# Shaping a minibinder for 6-carboxy-5,6,7,8-tetrahydropterin synthase

A surface that mixes oily side chains with exposed polar groups poses a chemical problem: a binder must cover the first without leaving the second buried and unpaired. This site on 6-carboxy-5,6,7,8-tetrahydropterin synthase from Haemophilus influenzae is such a surface, with a leucine-rich helix beside more polar loops and strands.

Target sequence: MFKISKEFSFDMAHLLDGHDGKCQNLHGHTYKLQVEISGDLYKSGAKKAMVIDFSDLKSIVKKVILDPMDHAFIYDQTNERESQIATLLQKLNSKTFGVPFRTTAEEIARFIFNRLKHDEQLSISSIRLWETPTSFCEYQE

Starting minibinder, 66 residues: DNYYFKENISDNVLLVVEEDDEGRWYLVGILNKDDGMFFYFFKSTSLDEAKKEAEDIKDEFKRLLQ

Here is the predicted structure of the unmutated complex.
């Protein structure tokens, strides 16, 4: 069994309404995302001896994660203040991404894992998500 | 060093208009003074349009982000 990884980068803004520190203020992150895939090598065909073609992995992650989320205001749809900010930004044709959870690194990492593993059927072994160059959340099942 | 528009939205957050690195766009966005991160949500090739957009939204942003 082999493990392979690919890293991605994207920017989002958010706030954590009700937080008792600086995260309550609107702010942005350049997120780094590591997707780790595990599996056996393909035995035949054009992709022989690969766990997955990195170009195929890139295309999937771009379509389902990067394209909808990069440069978005991510917000908790159940939070009134965050939703009102999203409505203002939508009137400006700015990109927003609504989720049904508080937008902590942990919840976002879990969301990404579930979307890639369960919706796209990728053999994800783990997701790492950095909000800063030195700190990450890892999610695996 | 100077923004084309600058408005305090909250203690640590500014609404600003600045030029992109290539000088093609005027960006309307939020600057967080604590970490220096800038996130734009509107862009235009017209400075007048960018400044008008910032002016039009500043009061609602202040109410929502206070």
């Amino acid at each position: 069994m082999f493990k392979i990884s690919k890293e991605f980068s994207f920017d989002m803004a958010h706030l954590l309404d009700g937080h008792d520190g600086k995260c309550q203020n609107l702010h942005g992150h350049t997120y780094k995302l590591q997707v780790e895939i595990s599996g056996d090598l393909y035995k035949s065909g054009a992709k022989k001896a690969m766990v997955i073609d990195f170009s195929d992995l890139k295309s999937i992650v771009k379509k389902v994660i990067l394209d909808p989320m990069d440069h978005a205001f991510i917000y908790d749809q159940t939070n009134e203040r965050e939703s009102q900010i999203a409505t203002l930004l939508q009137k400006l044709n700015s990109k927003t991404f609504g989720v049904p959870f508080r937008t902590t690194a942990e919840e976002i990492a879990r969301f990404i894992f579930n979307r890639l593993k369960h919706d796209e059927q990728l053999s994800i072994s783990s997701i790492r998500l950095w909000e800063t160059p030195t700190s990450f959340c890892e999610y695996q099942e | 060093d100077n923004y084309y528009f600058k408005e305090n939205i909250s203690d640590n957050v500014l609404l600003v208009v600045e030029e992109d690195d290539e000088g093609r766009w005027y960006l309307v966005g939020i600057l967080n003074k604590d970490d220096g991160m800038f996130f734009y949500f509107f862009k235009s090739t017209s400075l007048d349009e960018a400044k008008k957009e910032a002016e039009d939204i500043k009061d609602e942003f202040k109410r929502l982000l206070q």

Every structure here is predicted, and every effect comes from comparing computed interfaces rather than from measurement. Each round makes one change to the reference, the best design so far.

## Round 1: Leu64Tyr

What is the predicted effect of Leu64Tyr on binding?

Result: Negative, and strongly so. Leu64, on the binder's helix, rests against the target's Gln84 and Ile85 while its backbone hydrogen-bonds to target Arg81. With tyrosine, the binder cannot be placed reliably. The larger, rigid ring probably fits this helical surface less well than leucine.

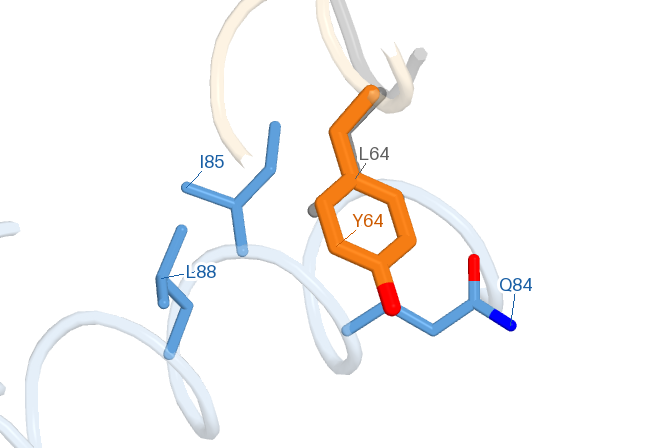
Leu64Tyr, with the old side chain in gray, the new one in orange, and target Gln84, Ile85 and Leu88 in blue. Throughout, dashed lines are the polar contacts of just the one model drawn; some don't hold up in repeat predictions, and the text doesn't count them.

## Round 2: Phe39Ile

Does Phe39Ile do anything to predicted binding?

Result: Not really, and the reference stays. On the binder's fourth strand, Phe39 touches target Met12, Ala13, His71 and Ala72; the smaller isoleucine keeps only Ala13. Some other contacts also lapse, but new ones may compensate, including a hydrogen bond from binder Asp35 to the backbone of target Gly28.

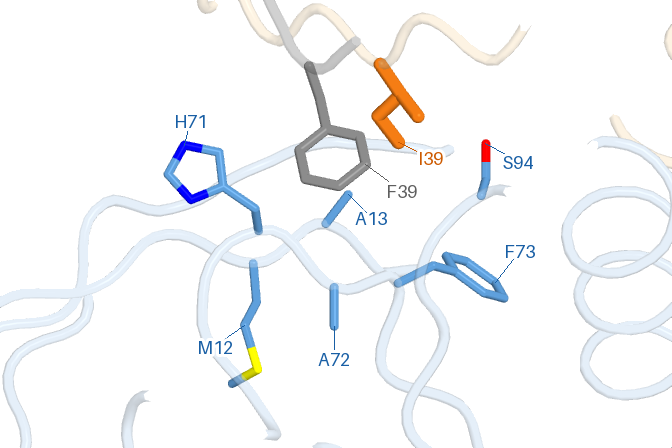
Phe39Ile among target Met12, Ala13, His71 and Ala72.

## Round 3: Leu64Glu

Relative to the reference, is Leu64Glu expected to raise or lower binding?

Result: Lower it, most likely by a lot. Leucine's fit against target Gln84 and Ile85 gives way to an uncertain binding position. A carboxylate is costly to strip of water, which plausibly makes it a poor cover for the nonpolar Ile85.

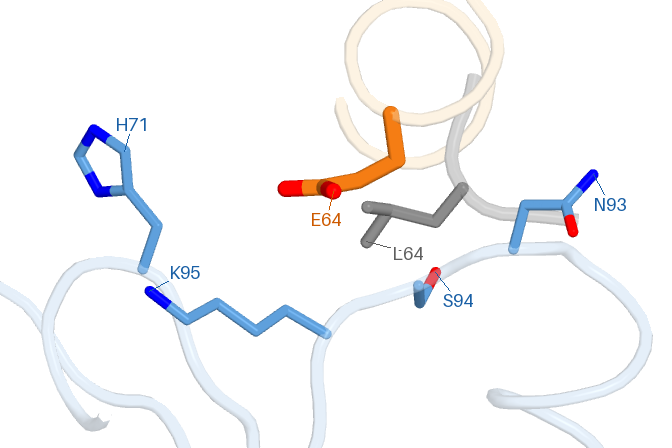
Leu64Glu, with the old binder overlaid on the new pose near target His71, Asn93, Ser94 and Lys95.

## Round 4: Asp34Tyr

Does Asp34Tyr represent an improvement in modelled binding?

Result: No, it is about the same, so aspartate stays. Asp34 sits in a binder loop against target Lys22, and tyrosine keeps that contact. In this reference, either side chain seems adequate beside the lysine.

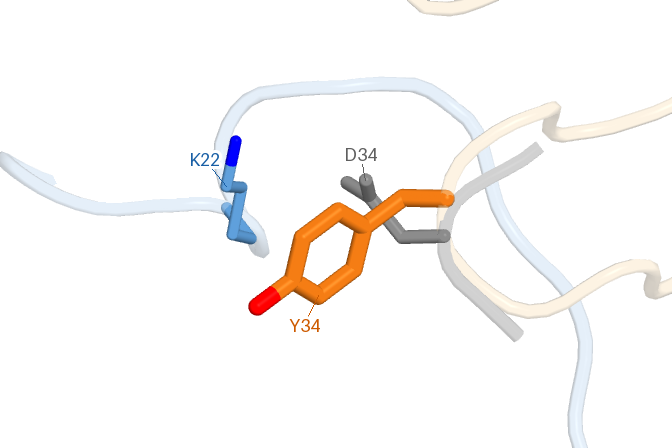
Asp34Tyr beside target Lys22.

## Round 5: Phe41Arg

Is Phe41Arg predicted to gain affinity?

Result: No, predicted affinity falls sharply. Phe41, on the binder's fourth strand, lies against target Leu89 and Leu92 and makes a backbone hydrogen bond to target Ser94. The arginine variant has no dependable docking arrangement, probably because a charged group replaces a ring well suited to the leucines.

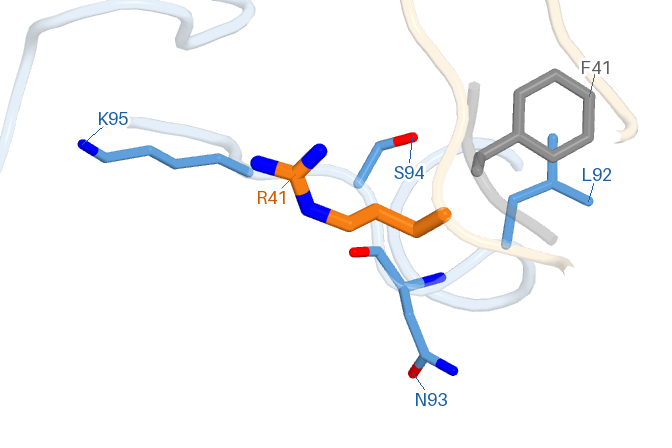
Phe41Arg, with the old binder overlaid on the new pose near target Leu92, Asn93, Ser94 and Lys95.

## Round 6: Asn32Phe

Does Asn32Phe affect how the binder holds the target?

Result: It seems to: predicted binding weakens. From the binder's third strand, Asn32 hydrogen-bonds to the backbone of target Leu26 and touches target His27. Phenylalanine's side chain cannot make that bond, which may be why the placement of the binder becomes uncertain.

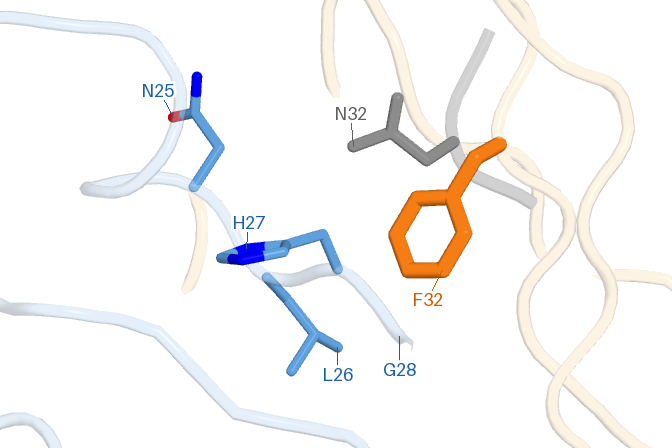
Asn32Phe next to target Asn25, Leu26, His27 and Gly28.

## Round 7: Met37Ser

What, is the computed effect of Met37Ser on binding?

Result: Positive, by a large margin, and the variant becomes the reference. Met37, on the binder's fourth strand, leans on target His29. Serine instead nestles against target Gly28 and hydrogen-bonds to its backbone. A small hydroxyl group appears to suit the main chain that glycine leaves accessible. The binder's Phe61 and Leu64 also gain contact with target Leu89 and Leu88, respectively.

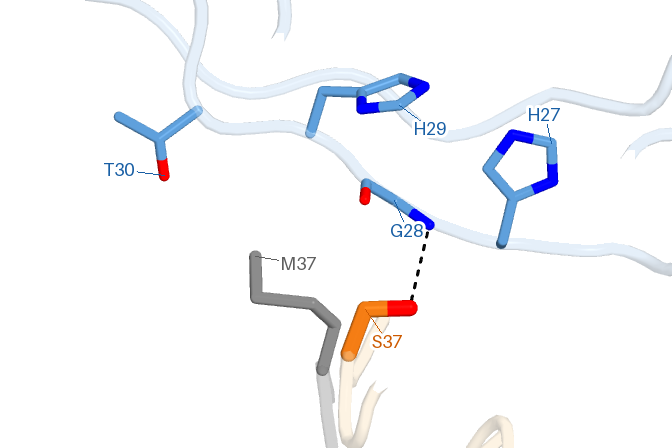
Met37Ser alongside target His27, Gly28, His29 and Thr30.

## Round 8: Leu64Arg

Does Leu64Arg do anything at all to modelled binding?

Result: Yes, it weakens it greatly in the model. Binder Leu64 now touches target Leu88 as well as Gln84 and Ile85, and arginine leaves no trustworthy pose. With tyrosine and glutamate also faring badly, the position appears to need a compact, nonpolar side chain.

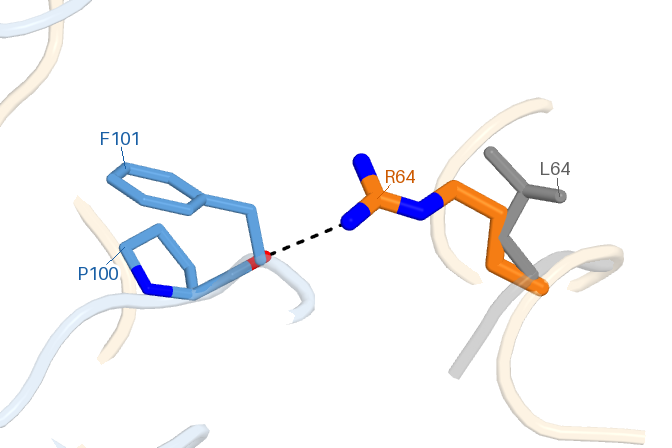
Leu64Arg, with the old binder overlaid on the new pose near target Pro100 and Phe101.

## Round 9: Asn12Tyr

Should Asn12Tyr be expected to raise or lower binding?

Result: Most likely lower it, and steeply. Asn12, in a binder loop, only grazes target Asn25. Tyrosine presses against target Asn25 and Leu26 and hydrogen-bonds to both, yet binder Asn32, Ser37 and Phe39 lose their packing against target His27, Gly28 and His71, respectively. The bulky ring may shift the binder at a cost that outweighs its new contacts.

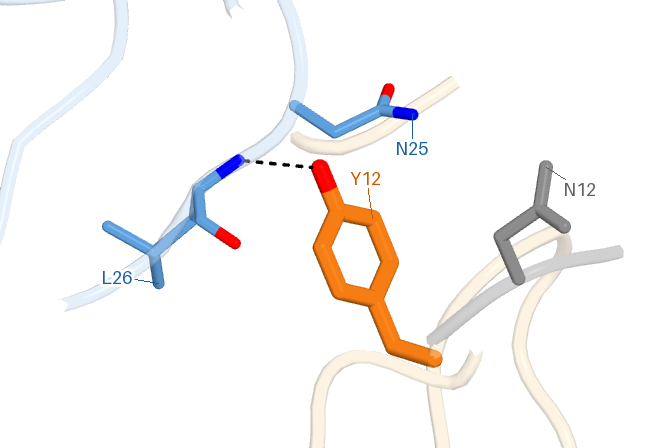
Asn12Tyr, with the old binder overlaid on the new pose near target Asn25 and Leu26.

## Round 10: Tyr40Pro

Is the Tyr40Pro variant an improvement in predicted binding?

Result: Yes, and it is carried forward. Tyr40, on the binder's fourth strand, meets target His71 through packing and a backbone hydrogen bond, whereas proline merely brushes target Ser94. Binder Phe39 trades target His71 for Leu89, and binder Val13 reaches target Asn25. Better nonpolar packing next door may be the benefit, since proline's own contacts do not explain it.

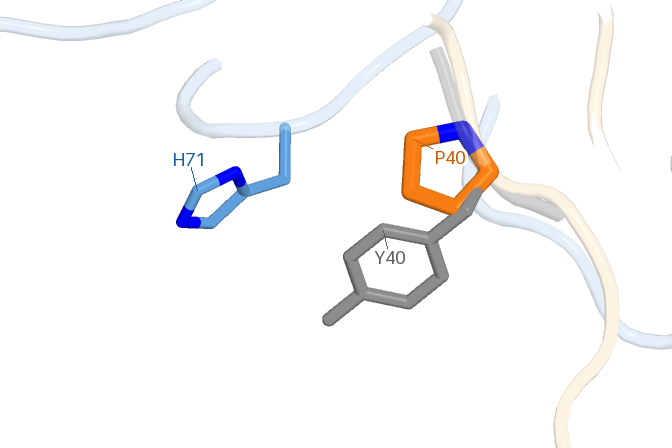
Tyr40Pro with target His71.

## Round 11: Asp34Tyr

On the present reference, is Asp34Tyr predicted to gain affinity?

Result: No, it reduces computed affinity. Binder Asp34 now forms a salt bridge with target Lys22, which tyrosine hardly reaches. That charge pair is absent from the reference in round 4, which probably explains why the same change is neutral there.

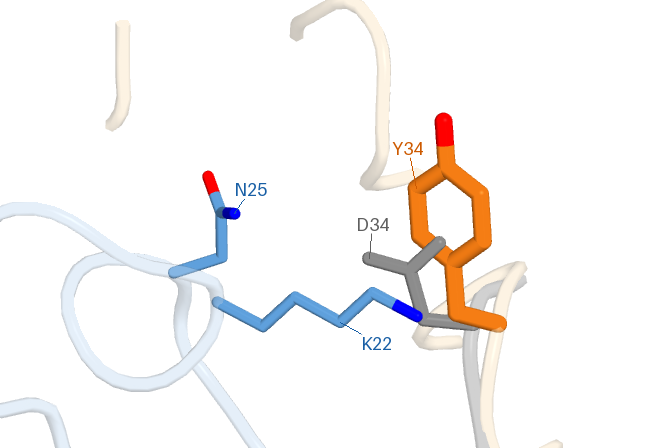
Asp34Tyr near target Lys22 and Asn25.

## Round 12: Gln66Glu

Does Gln66Glu affect binding to the target?

Result: It seems to: predicted binding weakens slightly. Gln66, the binder's last residue, makes a backbone hydrogen bond to target Arg81. Glutamate scarcely meets that arginine, and binder Leu65 loses its own backbone bond to it. No salt bridge forms despite the opposite charges, so the lost bonds may account for the dip.

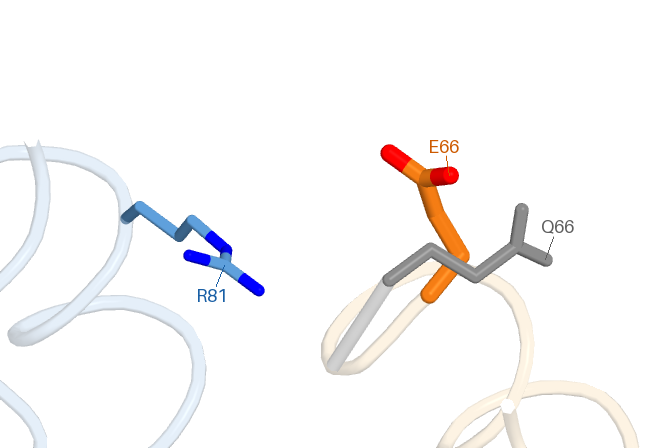
Gln66Glu beside target Arg81.

## Round 13: Val17Ile

What is the modelled effect of Val17Ile on binding?

Result: Neutral, and valine stays. Neither side chain makes lasting contact with the target from this spot on the binder's second strand. Binder Leu64 loses contact with target Leu88 at no evident cost.

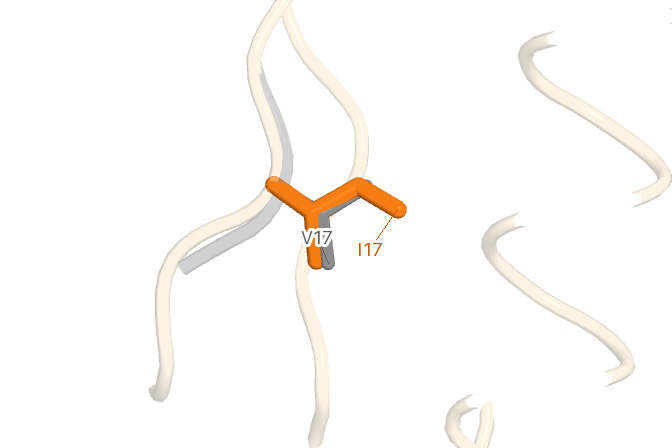
Val17Ile, with no target residue close enough to be drawn.

## Round 14: Glu60Ile

Does Glu60Ile do anything to computed binding?

Result: Yes, it is predicted to weaken it. Both side chains touch target Leu88 from the binder's helix, but with isoleucine, binder Phe61 loses target Leu89. The contacts explain little here; possibly the branched isoleucine suits the helix less well than glutamate.

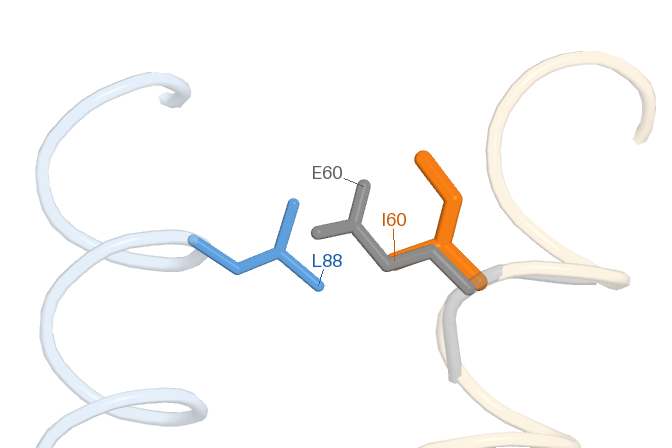
Glu60Ile next to target Leu88.

## Round 15: Phe61Leu

Against the reference, is Phe61Leu expected to raise or lower binding?

Result: Neither, most likely, so phenylalanine is kept. On the binder's helix, Phe61 spans target Leu88 and Leu89, while leucine reaches only Leu88. A smaller hydrophobic side chain apparently covers enough of the patch.

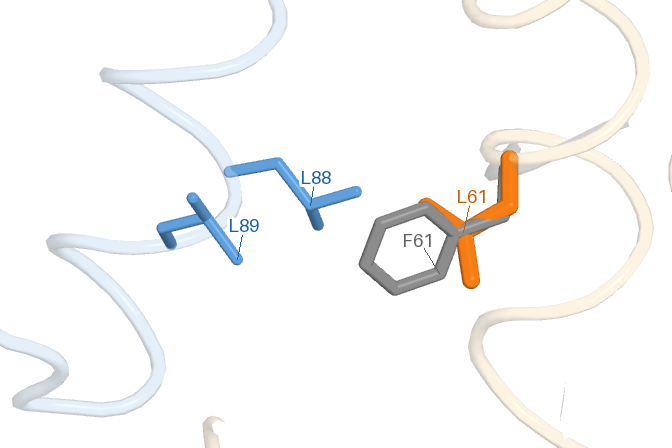
Phe61Leu with target Leu88 and Leu89.

## Round 16: Ser10Asn

Does Ser10Asn represent an improvement in predicted binding?

Result: Yes, a slight one, and it joins the reference. Ser10, on the binder's first strand, just skims target Asn25. The longer asparagine hydrogen-bonds to it, and binder Asn12 now does too. Lost contacts with target Leu88 and Leu89 may limit the gain.

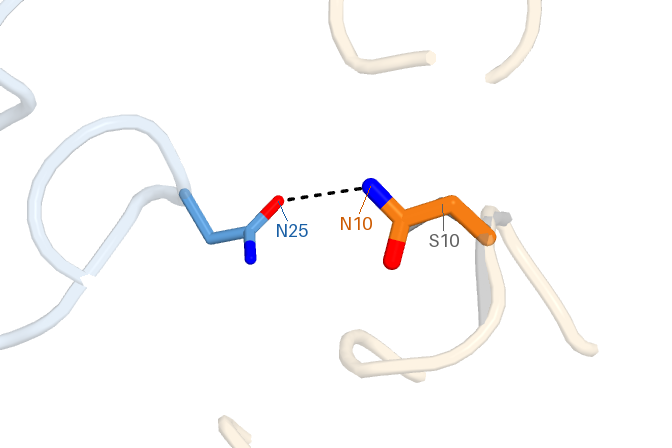
Ser10Asn near target Asn25.

## Round 17: Ile30Phe

Does Ile30Phe bring a gain in predicted affinity?

Result: No, it is essentially unchanged, and isoleucine stays. Either residue lies against target Leu26 from the binder's third strand, suggesting that both nonpolar shapes fit. Contacts gained and lost elsewhere seem to balance.

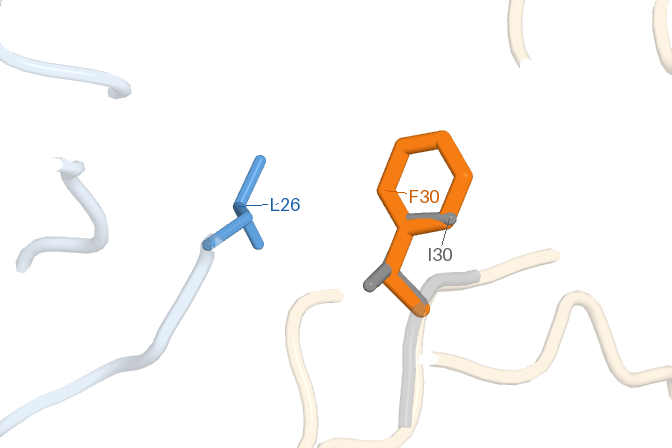
Ile30Phe beside target Leu26.

## Round 18: Ile57Asn

Does Ile57Asn affect how the binder binds?

Result: It seems to: predicted binding improves, and the change is kept. Like isoleucine, asparagine touches target Leu92 from the binder's helix. Binder Phe61 gains target Leu89 and Leu92, and binder Leu64 regains target Leu88, although binder Asn12 and Glu53 lose contacts. Asparagine adds no hydrogen bond to the target, so it may help by letting its neighbors settle against the leucines.

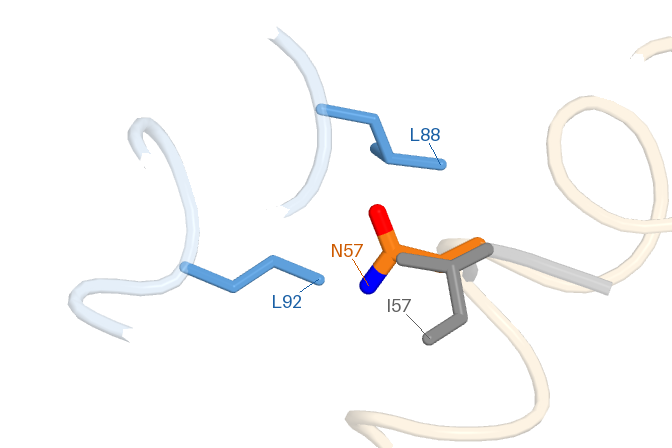
Ile57Asn with target Leu88 and Leu92.

## What does this target want from a binder?

The best design combines Ser10Asn, Met37Ser, Tyr40Pro and Ile57Asn. Its interface is modelled with confidence, and it is predicted to bind far better than the start.

Final sequence: DNYYFKENINDNVLLVVEEDDEGRWYLVGILNKDDGSFFPFFKSTSLDEAKKEAEDNKDEFKRLLQ

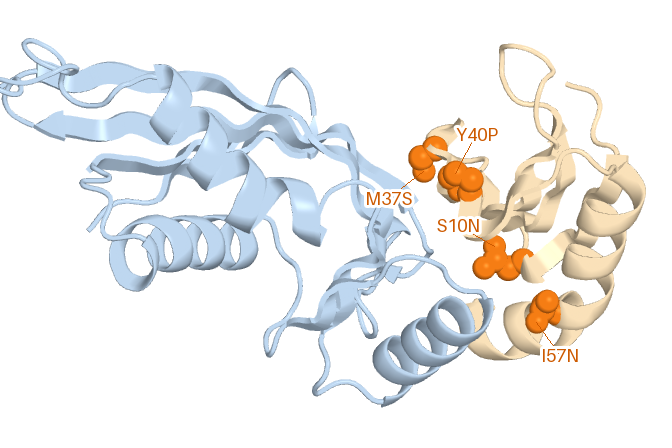
The final complex, with the target in pale blue, the binder in pale orange, and side chains that differ from the start as orange spheres.

The predictions favor nonpolar cover for the target's Ile85, Leu88, Leu89 and Leu92, with the binder's Phe41 and Leu64 as anchors. Binder positions 30, 39 and 61 each tolerate the other hydrophobic side chain tried.

Along the target's Asn25 to Gly28, they favor small hydrogen-bonding side chains: the binder's Ser37 and Asn32, with modest help from Asn10. Binder Asp34 is worth keeping where it pairs with target Lys22, while binder Pro40 and Asn57 seem to help through their neighbors.

On the binder, the predictions argue against charge at either anchor, aromatic rings at positions 12, 32 and 64, isoleucine at 60 and, mildly, glutamate at 66. Added contacts appear worthwhile only when the rest of the interface still fits.